The target is a GNAT family acetyltransferase from Bacillota.

Target sequence: MEDIMIRRFKVEDAKEGSALIKRTLYEVNSKDYEDRFLEDSSIQLSENDLIERAEKNNYYICEENEKIVGIGGIGSYCGKEDEAYIMSVFVLPEYIGKGIGRNIVETLEKDEYALRGNRIEVASSITAVGFYKEMGYRFKNNDSRLNEVEQNYRMEKFLK

Starting minibinder sequence: MKEEALKLIKELEEKLGDYTFQYYAALKQAKEYKEILETKENEEADKEVLKKLKKIKEIYKND

Predicted starting complex, target first:
Amino acid sequence: MEDIMIRRFKVEDAKEGSALIKRTLYEVNSKDYEDRFLEDSSIQLSENDLIERAEKNNYYICEENEKIVGIGGIGSYCGKEDEAYIMSVFVLPEYIGKGIGRNIVETLEKDEYALRGNRIEVASSITAVGFYKEMGYRFKNNDSRLNEVEQNYRMEKFLK
Amino acid sequence: MKEEALKLIKELEEKLGDYTFQYYAALKQAKEYKEILETKENEEADKEVLKKLKKIKEIYKND
């Protein structure tokens, strides 16, 4: 029986979650990013970094038959009580296109951080822009220029 | 030139530093540039660092 479940991240998930992120960075995001970016991103989202992020924010994992197949996090945007920030959304390469990313983002949009306010911001990779557009996100301030420092696009969604 | 660049680093850290996950790349670059400024005697490197710091400041001007 195949069970797909989204639940809160636990410290025990960090090793598998970090490995998932590294795989997706090198197998999927590599089409849009150079090796230096991929290396820096994998270090930024290593096992210990995920633990720290999950202590300060609400992280979720998606399991299929007890295998972690997706991850995503949400927190406060710049400490503001009425704005949220989605971070670290990744799906295993072989599970892309099966609705897992949508299920994760929909779960994040129902988290307390999202429900407190009316705006959610995400730093979208070049790779993920189309996905976030399908989820109802638009470029922040209608600014479609790549952030050259972070190599991403700031996108936002208003819940009301 | 070093003094101006270090001032910009301080300004960036004060503006963005409480939000390390949201501005990770900018803060990481600022930290790396600070190390270059403090450990190397190279006017061309200092000039390049200052140029990059000014660009970062402009990118986050309205944050």

Every structure and binding outcome described here is computed, not measured.

The first variant is Y23W, in the binder's second helix, where Y23 rests against target C78. With this change in place, the target is predicted to be engaged less well than by the starting design. The variant has no reliable placement on the target, so we can only infer that the double ring is too bulky here.

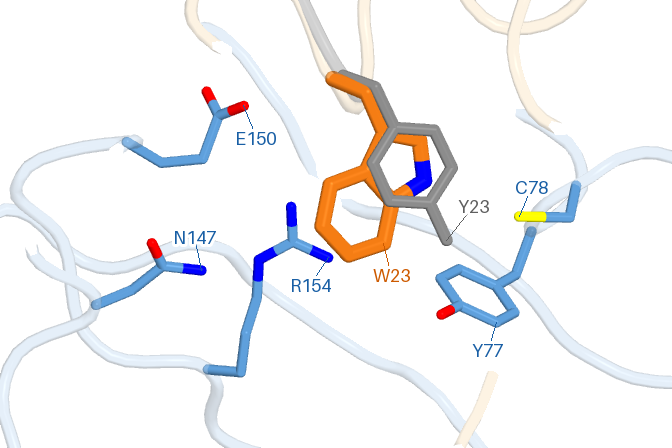
Y23W near target Y77, C78 and R154, with the old side chain gray, the new one orange and target residues blue. Only one of the repeated predictions is pictured each time, with dashes for its possible hydrogen bonds; the text follows the consensus of the predictions, so the two can differ.

The next variant combines F21Q and A25I. Binder F21, in the loop before helix 2, lies against target E52, R53 and K56, while A25 meets target V149 and E150. The modelled binder probably holds on about as tightly as before. Q21 keeps the R53 contact and hydrogen-bonds to target N57, I25 keeps alanine's partners, and binder Y60 loses its hydrogen bond to target N147. Both sites seem to allow some variety.

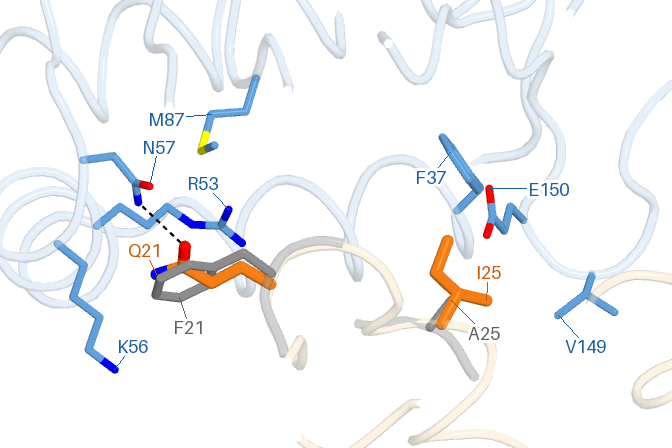
F21Q and A25I with target R53, K56, N57, V149 and E150.

Y19L replaces a loop tyrosine that touches target C78 and hydrogen-bonds to its backbone. In the prediction, this binder falls far short of the working design, which is still the starting sequence. No trustworthy pose emerges. Leucine lacks both the broad ring and the hydroxyl, and this variant cannot tell us which matters more.

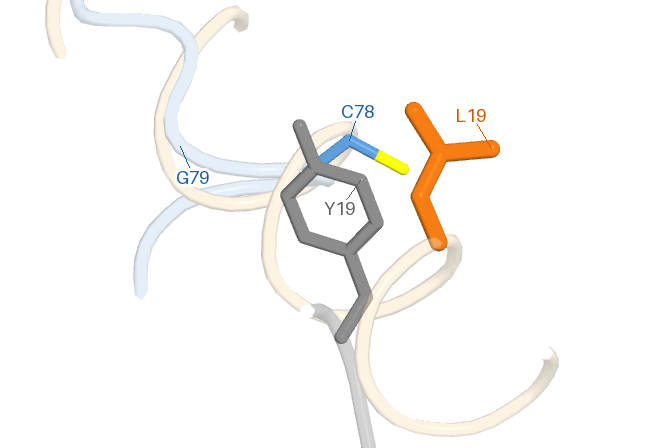
Y19L laid onto the earlier design's pose, beside target C78 and G79.

Now take F21M with Q29E. Binder F21 covers target E52, R53 and K56, and Q29, in helix 2, only grazes target V149. The computed outcome is flat. M21 retains E52 and R53, and E29 remains marginal. A flexible, nonpolar chain can apparently stand in for the ring.

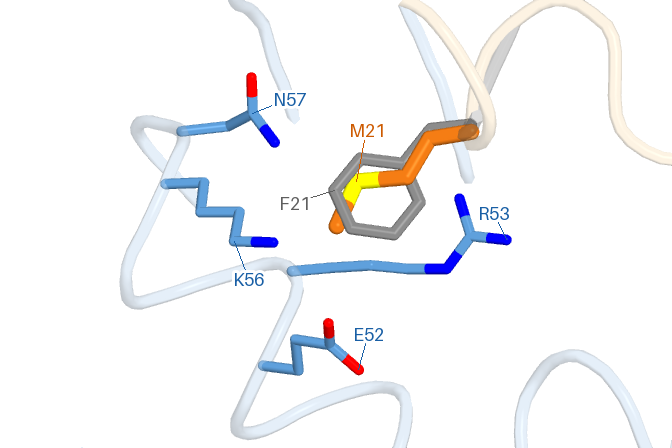
F21M with target E52, R53, K56 and N57.

I59V and Y60K alter helix 3. Binder I59 brushes target N147 and V149, while Y60 lies against V149 and E150 and hydrogen-bonds to N147 and E150. When both changes are introduced, predicted binding is greatly weakened. The complex cannot be modelled with confidence. Losing the well-connected tyrosine is the likelier cause, though the two changes are not separated.

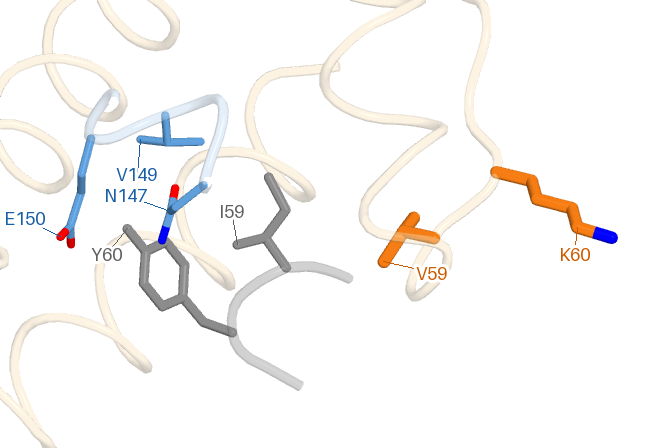
Y60K and I59V laid onto the earlier design's pose, near target N147, V149 and E150.

In helix 2, Y23Q removes the ring beside target C78, and A26V enlarges a residue that hardly reaches target V149. Introducing the pair is expected to lower binding sharply. Again the placement is uncertain. The missing ring, crowding by valine or both could be responsible.

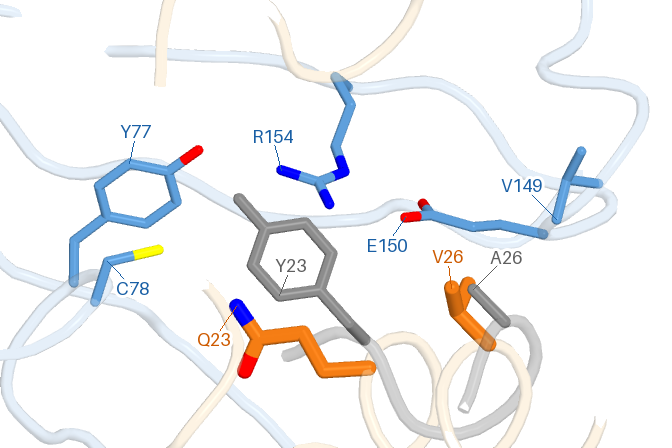
Y23Q and A26V near target Y77, C78, V149 and E150.

Q22H comes with Y23F, another change to the tyrosine against C78. Binder Q22, in the loop, touches target Y77, C78 and Y85 and hydrogen-bonds to the backbone of S76 and C78, while its own backbone bonds to target R154. With these changes, the target is predicted to be engaged about as well as before. H22 preserves all but the R154 bond, F23 still meets C78, and binder D63 gains a salt bridge to R154. Position 23 seems to need a single ring more than a hydroxyl.

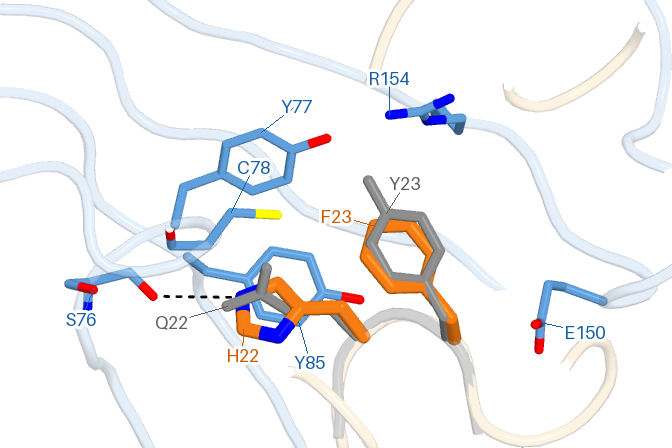
Q22H and Y23F with target S76, Y77, C78, Y85 and R154.

Y19W and Q22K replace two loop residues that both touch target C78 and bond to its backbone. Predicted binding is probably just as tight. W19 keeps the contact without the bond. K22 hydrogen-bonds to target Y77 and forms a salt bridge with E121, but sits near the positive R154. Binder A25 also loses target E150, and Y60 its bond to N147. Gains and losses may cancel, and a large ring appears acceptable at 19.

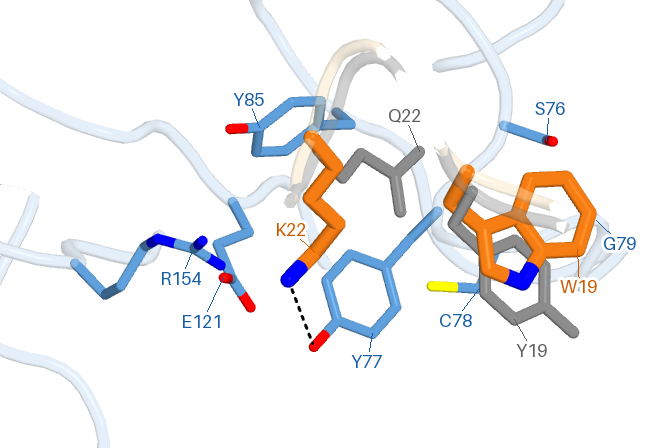
Q22K and Y19W with target Y77, C78, Y85, E121 and R154.

Y19F removes the hydroxyl that bonds to target C78, and K55Q, in helix 3, removes the charge that pairs with target E148. In the model, this binder appears to underperform the working design. With no dependable pose, we cannot assign the cost to either change. The working design remains the starting sequence.

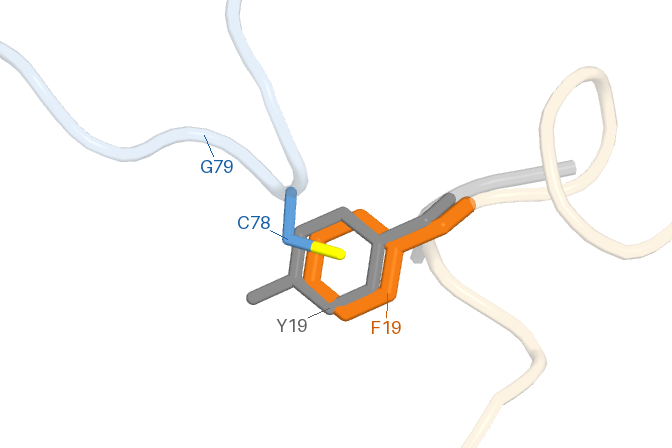
Y19F beside target C78 and G79.

Y24E changes a helix 2 tyrosine that leans on target Q44. The computed outcome is positive for binding. E24 keeps the Q44 contact and adds a salt bridge to target R53, although binder Y60 loses its bond to N147. Matching the arginine with an opposite charge is the likely benefit, and Y24E enters the working design.

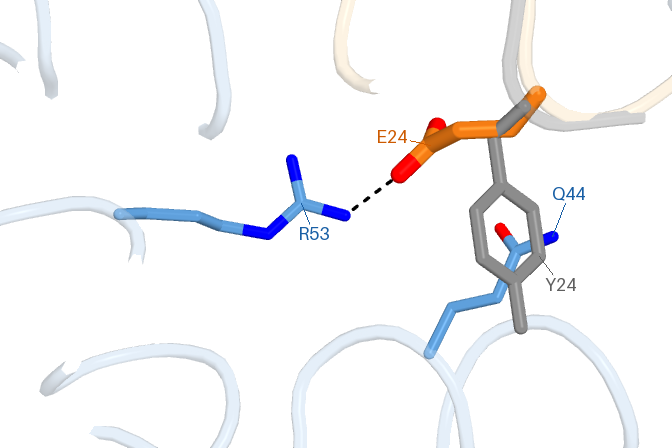
Y24E with target Q44 and R53.

The next variant pairs F21Y, at the ring against target E52, R53 and K56, with I59T, at a residue now resting on target V149. When they are introduced, predicted binding improves. Y21 lies against R53 and K56, and T59 stays on V149. Binder Q29 gains a hydrogen bond to the V149 backbone, I56 reaches V149, and K55 settles against target E148, while Y19 loses its bond to C78. A closer fit around the V149 loop may explain the gain, though neither change can be credited alone. Both are carried forward.

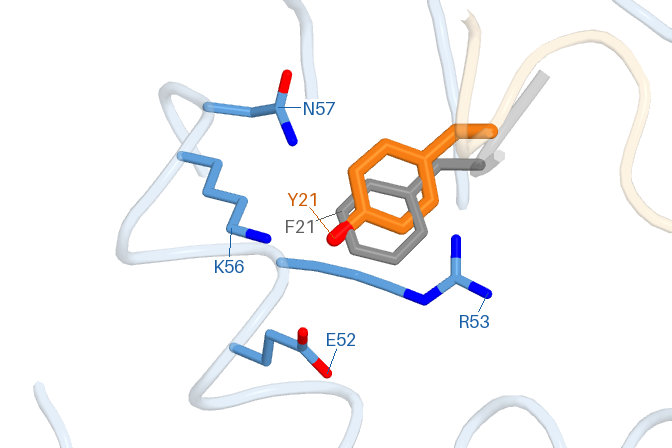
F21Y with target E52, R53, K56 and N57.

E24K reverses the charge facing target R53, and Y60F takes away the hydroxyl of the tyrosine that lies on target V149 and bonds to E150. Introducing them is predicted to lower binding greatly. K24 touches target Q44 but puts a positive charge near R53, and F60 makes no lasting contact. Binder Y19 and Y23 find new contacts, but Q29 and K55 lose theirs. Repulsion and the loss of an anchor could both contribute.

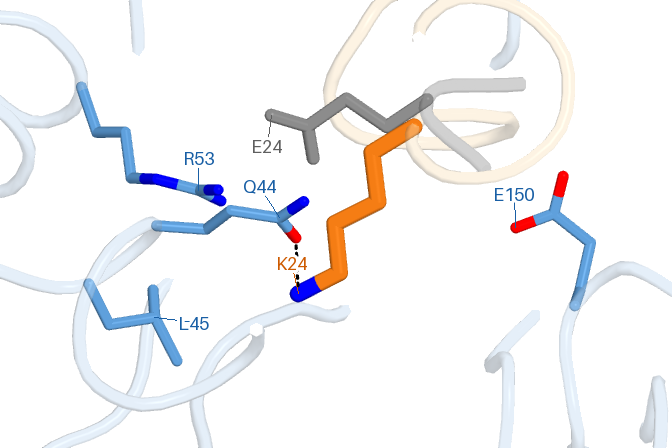
E24K with target Q44, L45, R53 and E150.

Q22V replaces the glutamine that lies against target Y77, C78 and Y85 and bonds to the S76 and C78 backbone. It comes with A30L, at a helix 2 position with no consistent target contact. With both in place, the target is predicted to be engaged better than by the working design. V22 gives up the side-chain hydrogen bonds but keeps the three neighbors and the backbone bond to target R154. L30 stays off the interface. A compact nonpolar group may suit this aromatic patch, or leucine may help the binder's own fold. Both changes are kept.

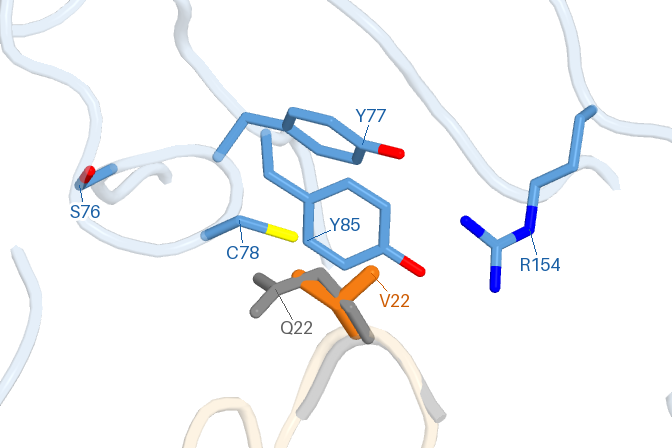
Q22V with target S76, Y77, C78, Y85 and R154.

E24F replaces the salt-bridge partner of target R53, while A26Q lengthens a residue at the edge of target V149. The modelled binder probably holds on far less tightly. F24 touches target Q44, and Q26 meets V149 and bonds through its backbone to E150. Despite gains at binder Y19 and Y23, Y21 leaves R53 and K56, and binder K28 loses a salt bridge to target D40. Without the acid, this side of the interface may loosen.

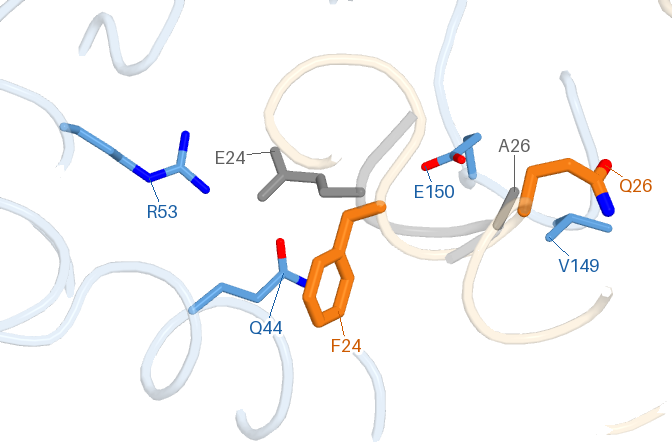
E24F and A26Q with target Q44, R53, V149 and E150.

V22E alone changes the valine nestled against target Y77, C78 and Y85. The binder appears, in the prediction, to underperform the working design. E22 keeps those neighbors and the backbone bond to R154, and even adds a hydrogen bond to the C78 backbone. The contacts do not explain the decline, but drawing a carboxylate out of water may cost more than that bond repays.

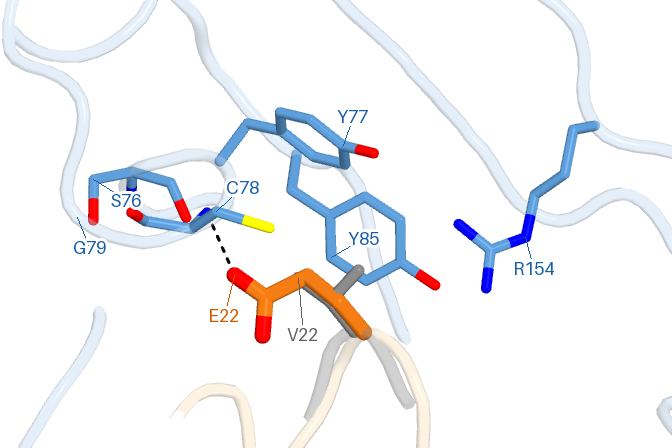
V22E with target Y77, C78, Y85 and R154.

E24N neutralizes the residue paired with target R53, and K55R changes a lysine that now only skims target E148. The computed outcome is strongly negative. N24 hydrogen-bonds to target Q44 and, through its backbone, to E150, and R55 forms a salt bridge with E148. Other contacts appear too, but the R53 bridge goes, as do the links from binder V22, K28 and Q29 to target R154, D40 and V149. As in the other variants that replace E24, the missing negative charge is a plausible cause.

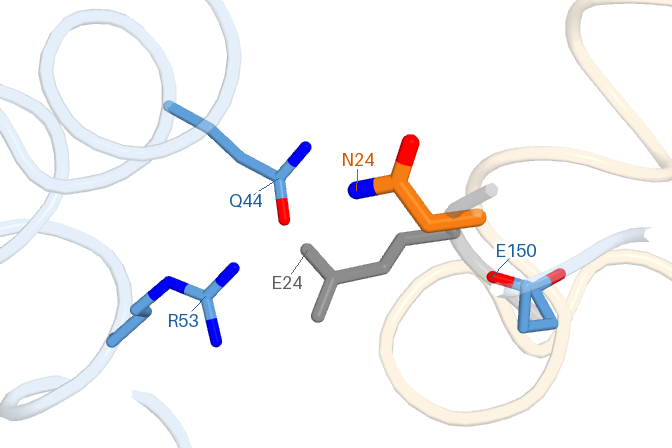
E24N with target Q44, R53 and E150.

Y19I replaces the ring against target C78, and K55R again changes the lysine near target E148. When the two are introduced, predicted binding is weakened. I19 leaves C78 and just reaches target K56, while R55 finds no stable partner. Binder T20 moves onto C78, and Y21 loses target M87. As with leucine, an aliphatic chain seems a poor substitute at 19, although K55R may share the cost.

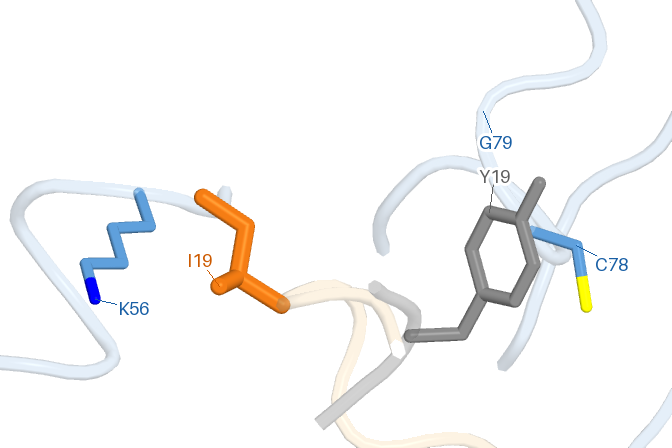
Y19I with target K56, C78 and G79.

The best design overall carries F21Y, Q22V, Y24E, A30L and I59T. It is predicted to bind far better than the start, with a confidently modelled interface.

Final sequence: MKEEALKLIKELEEKLGDYTYVYEAALKQLKEYKEILETKENEEADKEVLKKLKKIKETYKND

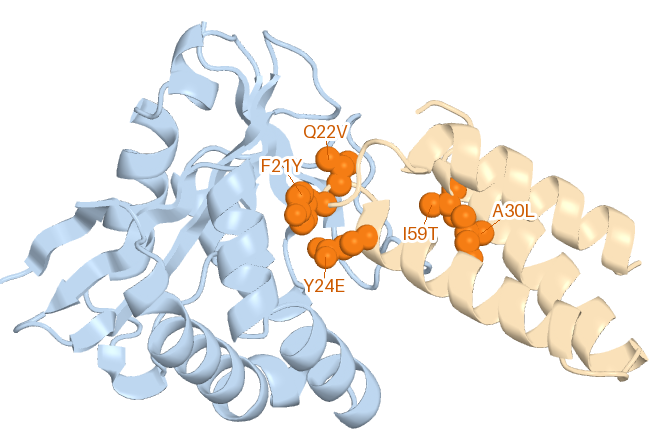
The final complex, with the target pale blue, the binder pale orange and side chains that differ from the start as orange spheres.

Against this target, the predictions favor aromatic residues on C78: tyrosine, or possibly tryptophan, at binder position 19, and tyrosine or phenylalanine at 23. Aliphatic chains at 19 and tryptophan at 23 are best avoided. At 22, facing target Y77, C78 and Y85, valine is preferred to glutamate. Position 21 is more permissive, with the final tyrosine lying against target R53, K56 and M87.

The predictions also favor glutamate at binder position 24, opposite target R53, with binder K28 pairing with target D40. Around target V149 and E150, they favor keeping binder Y60, supported by A25, Q29, I56 and T59. Every variant that replaces E24 or Y60, or enlarges A26, fares far worse in the models, though always alongside a second change. Extra hydrogen bonds do not reliably help, so the favored designs are those that preserve the rings, the charge pair and the close fit.